# Shaping a nanobody interface against the toxin HigB-2

The starting design was a 121-residue nanobody that lay against the bacterial toxin HigB-2, using its CDR3 loop and the neighbouring face of its framework.

Target sequence: MEFIETPTFTCMITALLADDEYLGLQTVLVQDPSCGDVIKNGGGIRKMRYAAQGRGKSGGIRVIYYWIKDEHQIYTLVAYPKARKDTLSDREVAILREFVKEL

Starting design: QWQLVESGGGLVQAGGSLRLSCTASGFSLSDYSVGWYRQTAGNEREWVAWIFYEGSTKYADSVKGRFTISRDNAKNTVYLQMNSLKPEDTAVYYCAAEQPRGPGVFHRTYWGQGTPVTVSS

Backbone model:
């Protein structure tokens, strides 16, 4: 499996998770790339929740990603704390949809 | 095409030793931070050891003093020397190669398929 972080995702995830917690996130996706819910009108982008071991359910983060099954690739697009933001706006979904359309 | 392949797993008695290998083809591991993870009995993966791009190392507390990670750039291979093995070290061991983060570039991480290790009591 090949993980490809956008520069935006790299900035967000290093502020949200310790390195070992982030690698825990990658292992969830390696085992089950389909674990996230497909986002309506997102062109195949998915959202998942992740909470590192020892963090409560409300202390989790949202991860938005795109899985290219035939290429064995996962693009990690954005991450944010659930407490700050529950869902992406329609504008944010459209931006990500246009980005993954070119992949 | 790139590959990342783990080898050297097997069955060993408690107190024994194994050396795992993680070999890359299609890219140079010398440009990557390389780590070992293990997955026990359907549980989530636990990090074990890292050798970073600049050559520094880091270990999980559970393996400090028993495990040593090393790099052989001539063979494009990273090793995990596992000594004083315990039944709790029984797992599938995975290798991951992480590109150093840089400004304005996509950051890549490759995962191998795993090599099983069984430590009998």
């Amino acid at each position: 499996m090949e993980f490809i972080e956008t520069p935006t995702f790299t900035c967000m995830i290093t502020a949200l998770l310790a390195d070992d917690e982030y690698l825990g996130l990658q292992t969830v996706l390696v085992q089950d790339p389909s674990c996230g819910d497909v986002i309506k009108n997102g062109g195949g982008i998915r959202k998942m929740r992740y909470a590192a071991q020892g963090r409560g359910k409300s202390g989790g983060i949202r991860v938005i990603y795109y899985w290219i099954k035939d290429e064995h690739q996962i693009y990690t697009l954005v991450a944010y704390p659930k407490a700050r933001k529950d869902t992406l706006s329609d504008r944010e979904v459209a931006i990500l949809r246009e980005f993954v359309k070119e992949l | 095409q790139w590959q990342l392949v783990e080898s050297g797993g097997g069955l060993v008695q408690a107190g024994g030793s194994l050396r795992l290998s993680c070999t890359a083809s299609g890219f140079s591991l010398s440009d990557y931070s390389v780590g070992w993870y293990r997955q026990t009995a359907g549980n989530e993966r636990e990090w074990v050891a890292w050798i970073f791009y600049e050559g520094s190392t880091k270990y999980a507390d559970s393996v400090k003093g028993r495990f040593t990670i090393s790099r052989d750039n001539a063979k494009n291979t990273v090793y995990l020397q596992m000594n004083s093995l315990k039944p709790e070290d029984t797992a599938v061991y995975y290798c991951a190669a992480e590109q150093p983060r840089g400004p304005g570039v996509f950051h890549r991480t490759y995962w191998g398929q795993g090599t099983p290790v069984t430590v009998s009591s």

Every structure and outcome described here was computed, and none was measured in a laboratory.

The binder ran alongside the target's N-terminal strand, with backbone hydrogen bonds from its His107, Thr109 and Trp111 to target Glu5, Phe3 and Met1, respectively. Binder Arg108 and Tyr110 met target Glu2, while binder Phe106 lay among target Ile4, Thr6, Pro7 and Phe99. Nearby, binder Tyr37, Gln39, Arg45, Trp47 and Trp50 covered a target helix from Asp20 to Gln31. Each variant was made from the running best, initially this design, and compared with it.

## CDR3 along the N-terminal strand

The first variant was R101L+H107N. Binder Arg101 had formed a salt bridge with target Glu5 and rested on Thr10 and Thr14, while binder His107 lay against Glu5 and bonded to its backbone. The prediction suggested much poorer binding, and the pair was dropped. The variant could not be placed on the target with confidence, so its contacts were unknown, and neither swap could be blamed alone.

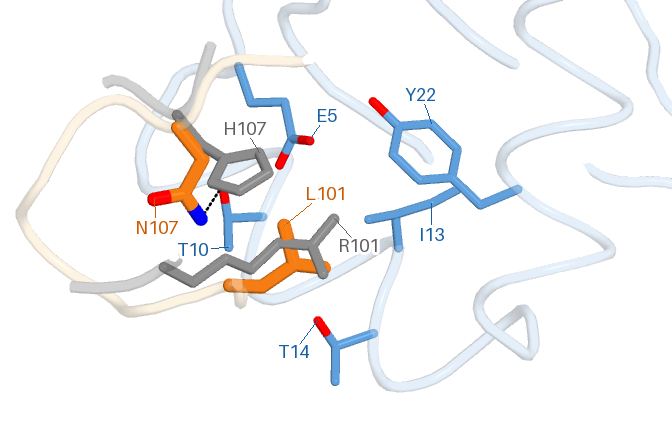
R101L+H107N is shown near target Glu5, Thr10, Ile13, Thr14 and Tyr22, with old side chains in gray, new ones in orange and target residues in blue. The close-ups each come from a single predicted structure, whose polar contacts are dashed; the text follows the consensus of the predictions, so the two can differ.

F106H+T109L changed the binder ring that lay among target Ile4, Thr6, Pro7 and Phe99, together with the threonine that bonded to the backbone of target Phe3 and touched Gln26. The pair was estimated to diminish binding greatly and was set aside. No reliable bound arrangement emerged. A more polar ring or a bulkier strand residue might have disturbed the fit, but their effects could not be separated.

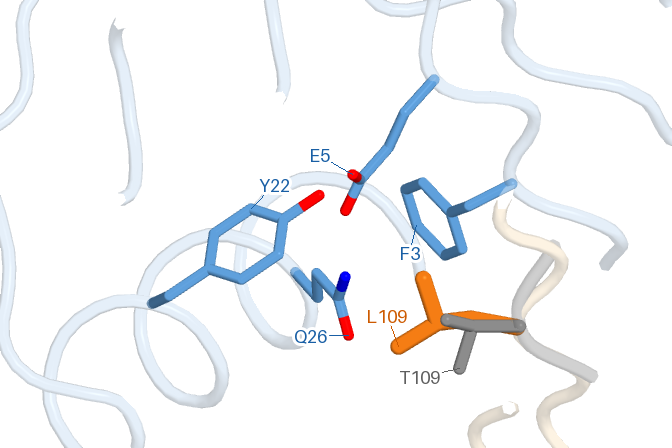
The T109L swap is shown with target Phe3, Glu5, Tyr22 and Gln26.

H107R replaced the histidine that lay against target Glu5 and paired with its backbone. In this variant, the binder's predicted hold was much stronger, and it became the running best. Arg107 kept both contacts and added a salt bridge to Glu5, while binder Arg101 lost its own bridge to that residue. Arginine is more reliably charged than histidine, and a charge supplied from a position already anchored by the backbone probably suited Glu5 better.

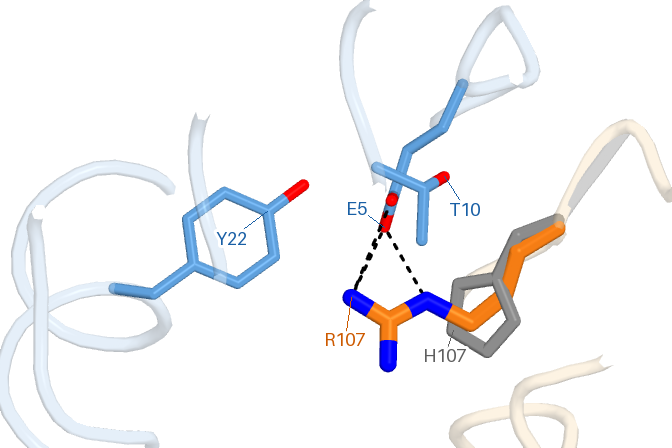
H107R is shown with target Glu5, Thr10 and Tyr22.

## Side chains facing target Glu2 and Ile4

With Arg107 in place, Y110W exchanged a tyrosine that had both leaned on target Glu2 and hydrogen-bonded to it. The swap left the nanobody a far weaker binder in the prediction and was not kept. Trp110 still touched Glu2 but made no hydrogen bond, and binder Trp2 lost contact with target Met1 and Glu2. The larger ring may have upset the fit of its neighbours around the target's N-terminus.

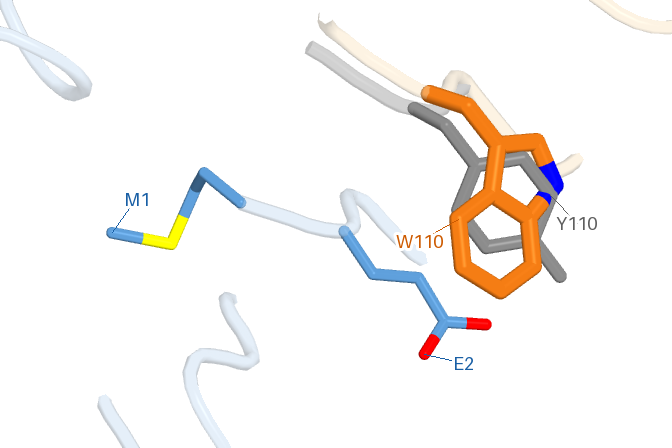
Y110W is shown beside target Met1 and Glu2.

F106K altered a ring that, in the running best, contacted target Ile4, Glu5, Thr6, Pro7 and Phe99. The variant was predicted to perform far worse against the target, so phenylalanine stayed. Lys106 reached only Ile4 and Glu5. A flexible chain with a charged tip was probably a poor substitute for a broad nonpolar face against proline and phenylalanine.

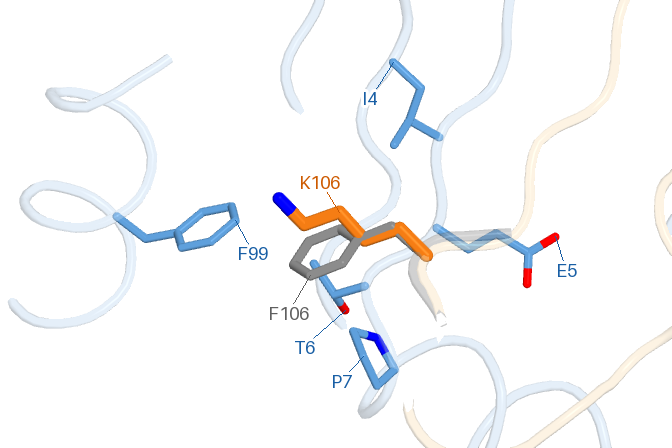
F106K is shown among target Ile4, Glu5, Thr6, Pro7 and Phe99.

R108Y replaced the arginine that formed a salt bridge with target Glu2 and lay across Ile4. The calculation suggested poorer binding, and the swap was discarded. Tyr108 touched both residues but could not form the salt bridge, and binder Arg45 lost a contact with target Val28. Packing alone apparently did not make up for the missing charge pair.

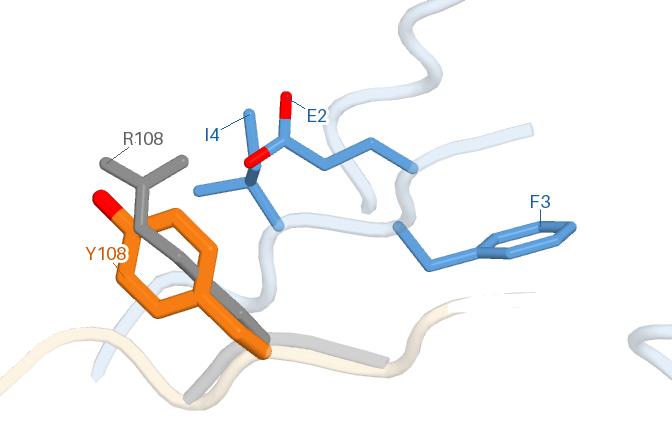
R108Y is shown with target Glu2, Phe3 and Ile4.

F106T put threonine in place of the ring that spanned target Ile4 through Pro7 and reached Phe99. It was estimated to diminish binding sharply, leaving the running best unchanged. Thr106 only grazed Ile4, Glu5 and Pro7. Since threonine is uncharged, this suggested that losing the ring's coverage was costly even without lysine's charge.

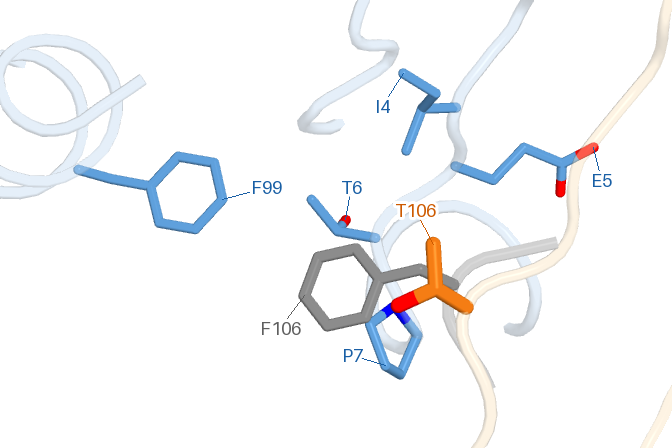
F106T is shown with target Ile4, Glu5, Thr6, Pro7 and Phe99.

F106P exchanged the same ring, on the same target patch, for proline. The binder's modelled hold was much weaker, and the swap was rejected. Pro106 made only glancing contact with target Glu5 and Pro7. Elsewhere, binder Tyr110 lost its hydrogen bond to target Glu2, and binder Glu98 came close to the like charge of target Asp19. Nonpolar character seemed insufficient without size, and proline's constrained backbone may also have shifted the loop.

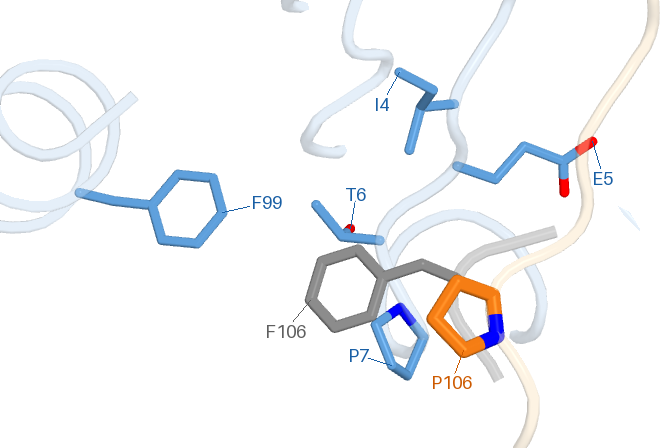
F106P is shown against target Ile4, Glu5, Thr6, Pro7 and Phe99.

R108F placed phenylalanine where arginine had paired with target Glu2 and rested on Ile4. Predicted affinity fell far below that of the running best, which kept its arginine. Like tyrosine, Phe108 touched Glu2 and Ile4 without a salt bridge, and binder Arg45 again parted from target Val28. The lost charge was the likely common cost, although the contacts did not explain why this drop was the larger.

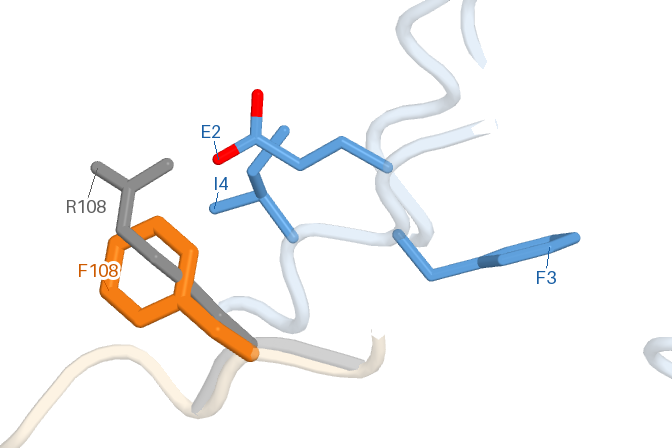
R108F is shown beside target Glu2, Phe3 and Ile4.

Y110N substituted asparagine for the tyrosine that lay against target Glu2 and hydrogen-bonded to it. This left a much weaker predicted binder and was not carried forward. Asn110 scarcely reached target Met1 and Glu2. Binder Arg108 gained packing against Glu2, but binder Arg45 and Trp50 lost their contacts with target Val28 and Leu23, respectively. Taken with the tryptophan variant, this suggested that tyrosine's size and shape suited the site.

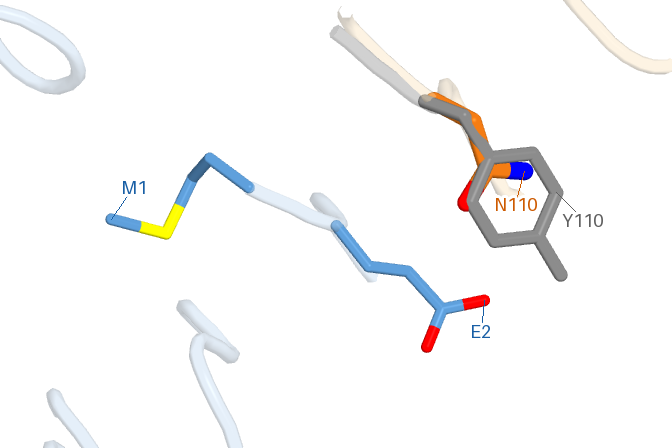
Y110N is shown with target Met1 and Glu2.

## Where the helix meets the strand

E98L changed a binder glutamate that only brushed target Tyr22 and Leu23. The variant was predicted to perform better than the running best and took its place, carrying H107R+E98L. Leu98 settled against target Asp19 and Leu23. Binder Trp50 also gained contact with Asp19, while target Asp20 acquired a backbone hydrogen bond from binder Tyr37 and a salt bridge from binder Lys58. The contact of binder Arg45 with target Val28 was lost, as was the hydrogen bond from binder Tyr110 to target Glu2. Replacing a negative charge with a nonpolar group probably let the binder sit more closely on this acidic end of the helix.

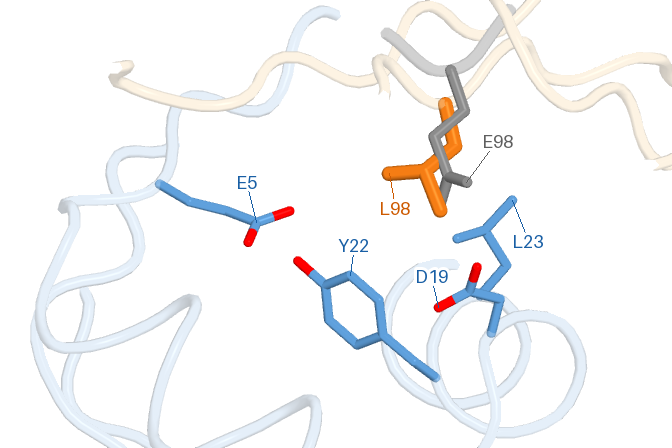
E98L is shown with target Glu5, Asp19, Tyr22 and Leu23.

R108E reversed the charge of the residue that bridged to target Glu2 and touched Ile4. The prediction pointed to far poorer binding, and arginine was retained. Glu108 still touched Ile4 but set a negative charge beside Glu2. Binder Trp50, Arg101 and Thr109 also lost packing against target Asp19, Thr10 and Leu23, respectively. Every replacement of Arg108 had removed the salt bridge and fared worse, which implied a preference for positive charge there.

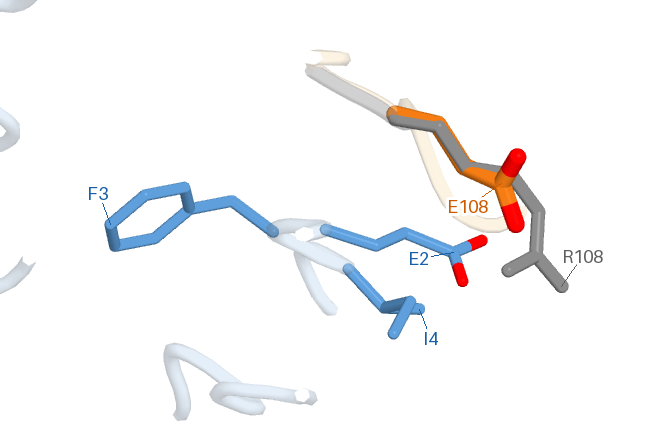
R108E is shown near target Glu2, Phe3 and Ile4.

T109S removed a methyl group from a threonine that contacted target Phe3, Leu23 and Gln26, with hydrogen bonds to Gln26 and the Phe3 backbone. Binding was estimated to be about the same, and threonine stayed. Ser109 kept both hydrogen bonds but lost the packing, while binder Tyr110 regained its bond to target Glu2. The hydrogen bonds may have mattered more than the methyl group, or the small losses and gains may have cancelled.

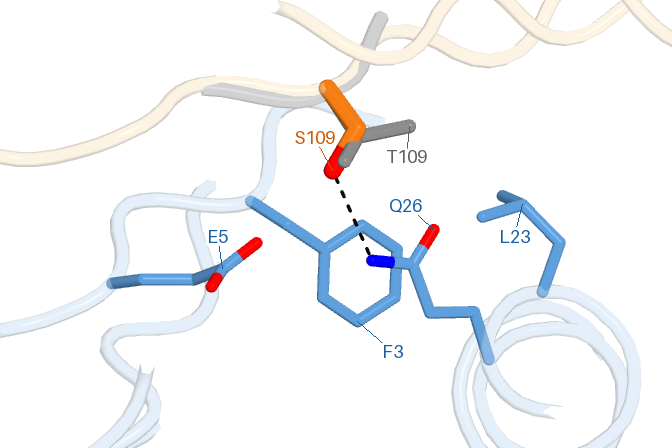
T109S is shown with target Phe3, Glu5, Leu23 and Gln26.

## The middle of CDR3

P100K+V105R changed two peripheral binder residues. Pro100 had no persistent target contact, and Val105 only skimmed target Glu5 and Pro7. The binder's predicted hold was stronger, and both swaps joined the running best. Lys100 likewise made no lasting contact, and Arg105 only brushed target Glu5, Thr6, Pro7 and Thr10, so direct contacts did not explain the gain. Added positive charge near an acidic surface, or a change in loop flexibility, might have contributed, but neither swap was tested alone.

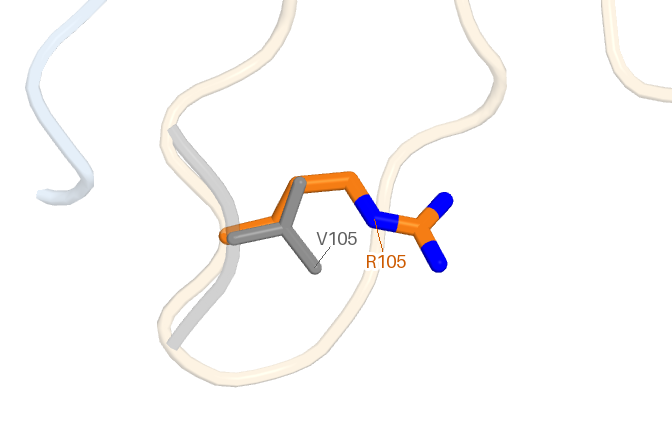
The V105R swap is shown, with no target residue close enough to be drawn.

R101Y replaced an arginine that now rested on target Thr10 and Thr14 and hydrogen-bonded to the latter. Predicted affinity roughly matched that of the running best, and the swap was not adopted. Tyr101 touched only Thr10, suggesting that neither the charge nor the Thr14 contact was essential in this design.

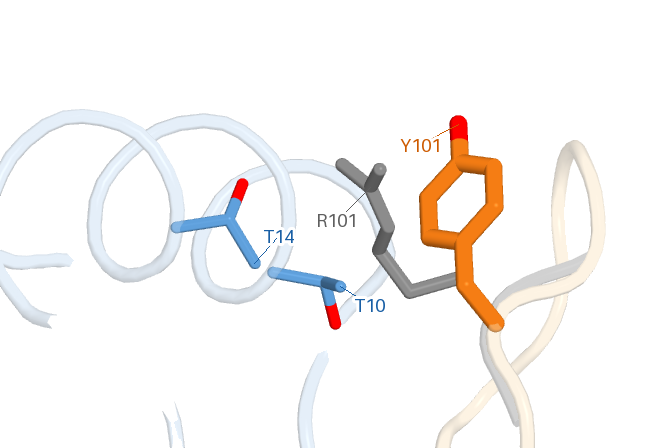
R101Y is shown with target Thr10 and Thr14.

R101K exchanged that arginine, with its contacts to target Thr10 and Thr14, for another positive residue. It left an about equally good predicted binder, so Arg101 remained. Lys101 kept only the Thr10 contact. Binder Arg107 gained a salt bridge to target Asp19, while target Asp20 lost its hydrogen bond from binder Tyr37 and its packing with binder Trp47. Position 101 appeared to tolerate different long side chains.

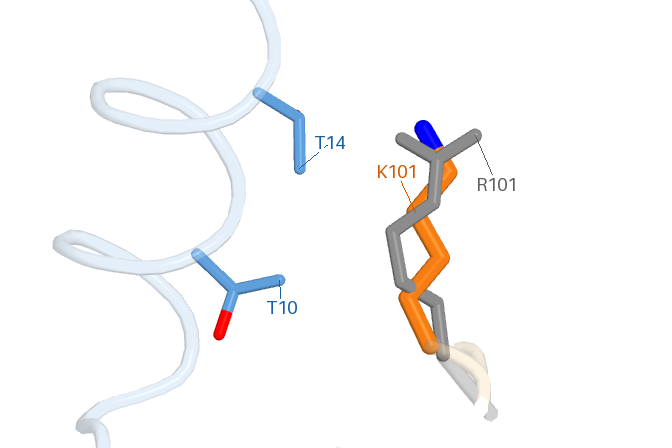
R101K is shown beside target Thr10 and Thr14.

G102S added a small side chain at a binder glycine that had no consistent contact with the target. The variant was predicted to perform on par with the running best, and glycine was kept. Ser102 found no steady partner either, which probably explained the lack of effect.

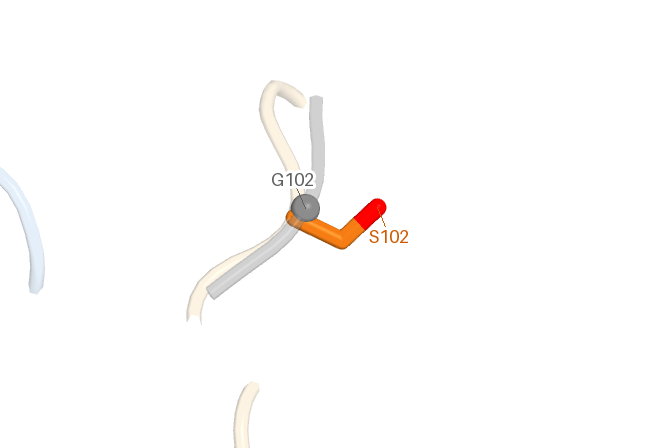
G102S is shown, with no target residue near enough to be drawn.

## What HigB-2 asks of a binder

The best design overall carried E98L+P100K+V105R+H107R. It was predicted to bind far better than the starting design, and its interface was modelled with confidence.

Final design: QWQLVESGGGLVQAGGSLRLSCTASGFSLSDYSVGWYRQTAGNEREWVAWIFYEGSTKYADSVKGRFTISRDNAKNTVYLQMNSLKPEDTAVYYCAALQKRGPGRFRRTYWGQGTPVTVSS

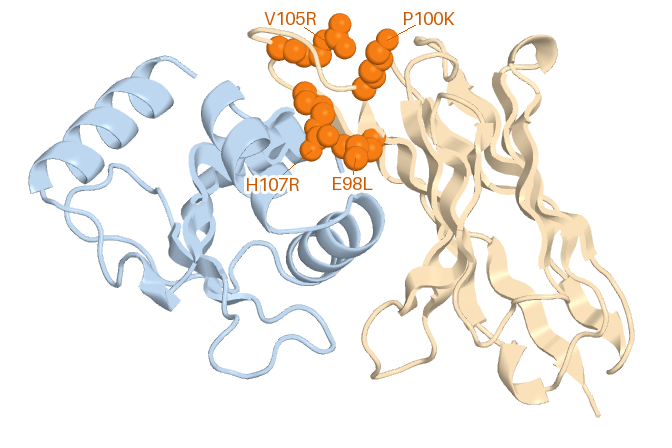
The whole final complex is shown with the target in pale blue, the binder in pale orange and the side chains that differ from the start as orange spheres.

The predictions favored a binder that paired its backbone with the target's N-terminus through positions 107, 109 and 111, and matched the side chains along that strand. This meant phenylalanine at 106 to cover target Ile4, Pro7 and Phe99, arginines at 107 and 108 to meet target Glu5 and Glu2, and tyrosine at 110 beside Glu2. A small hydroxyl-bearing residue, threonine or serine, served at 109.

Against the helix, they favored nonpolar leucine over glutamate at binder position 98, near target Asp19 and Leu23. Binder Tyr37, Trp47, Trp50 and Trp111 also covered this helix, though none was varied. Lys100 and Arg105 were favored as a pair, while position 101 accepted arginine, lysine or tyrosine and position 102 accepted glycine or serine.

The predictions argued against small or charged replacements for the binder's Phe106, neutral rings or an acid at 108, and tryptophan or asparagine at 110. They also disfavored R101L+H107N and F106H+T109L as combinations. Overall, they favored keeping the close-fitting aromatic rings while offering positive charge to the target's acidic strand.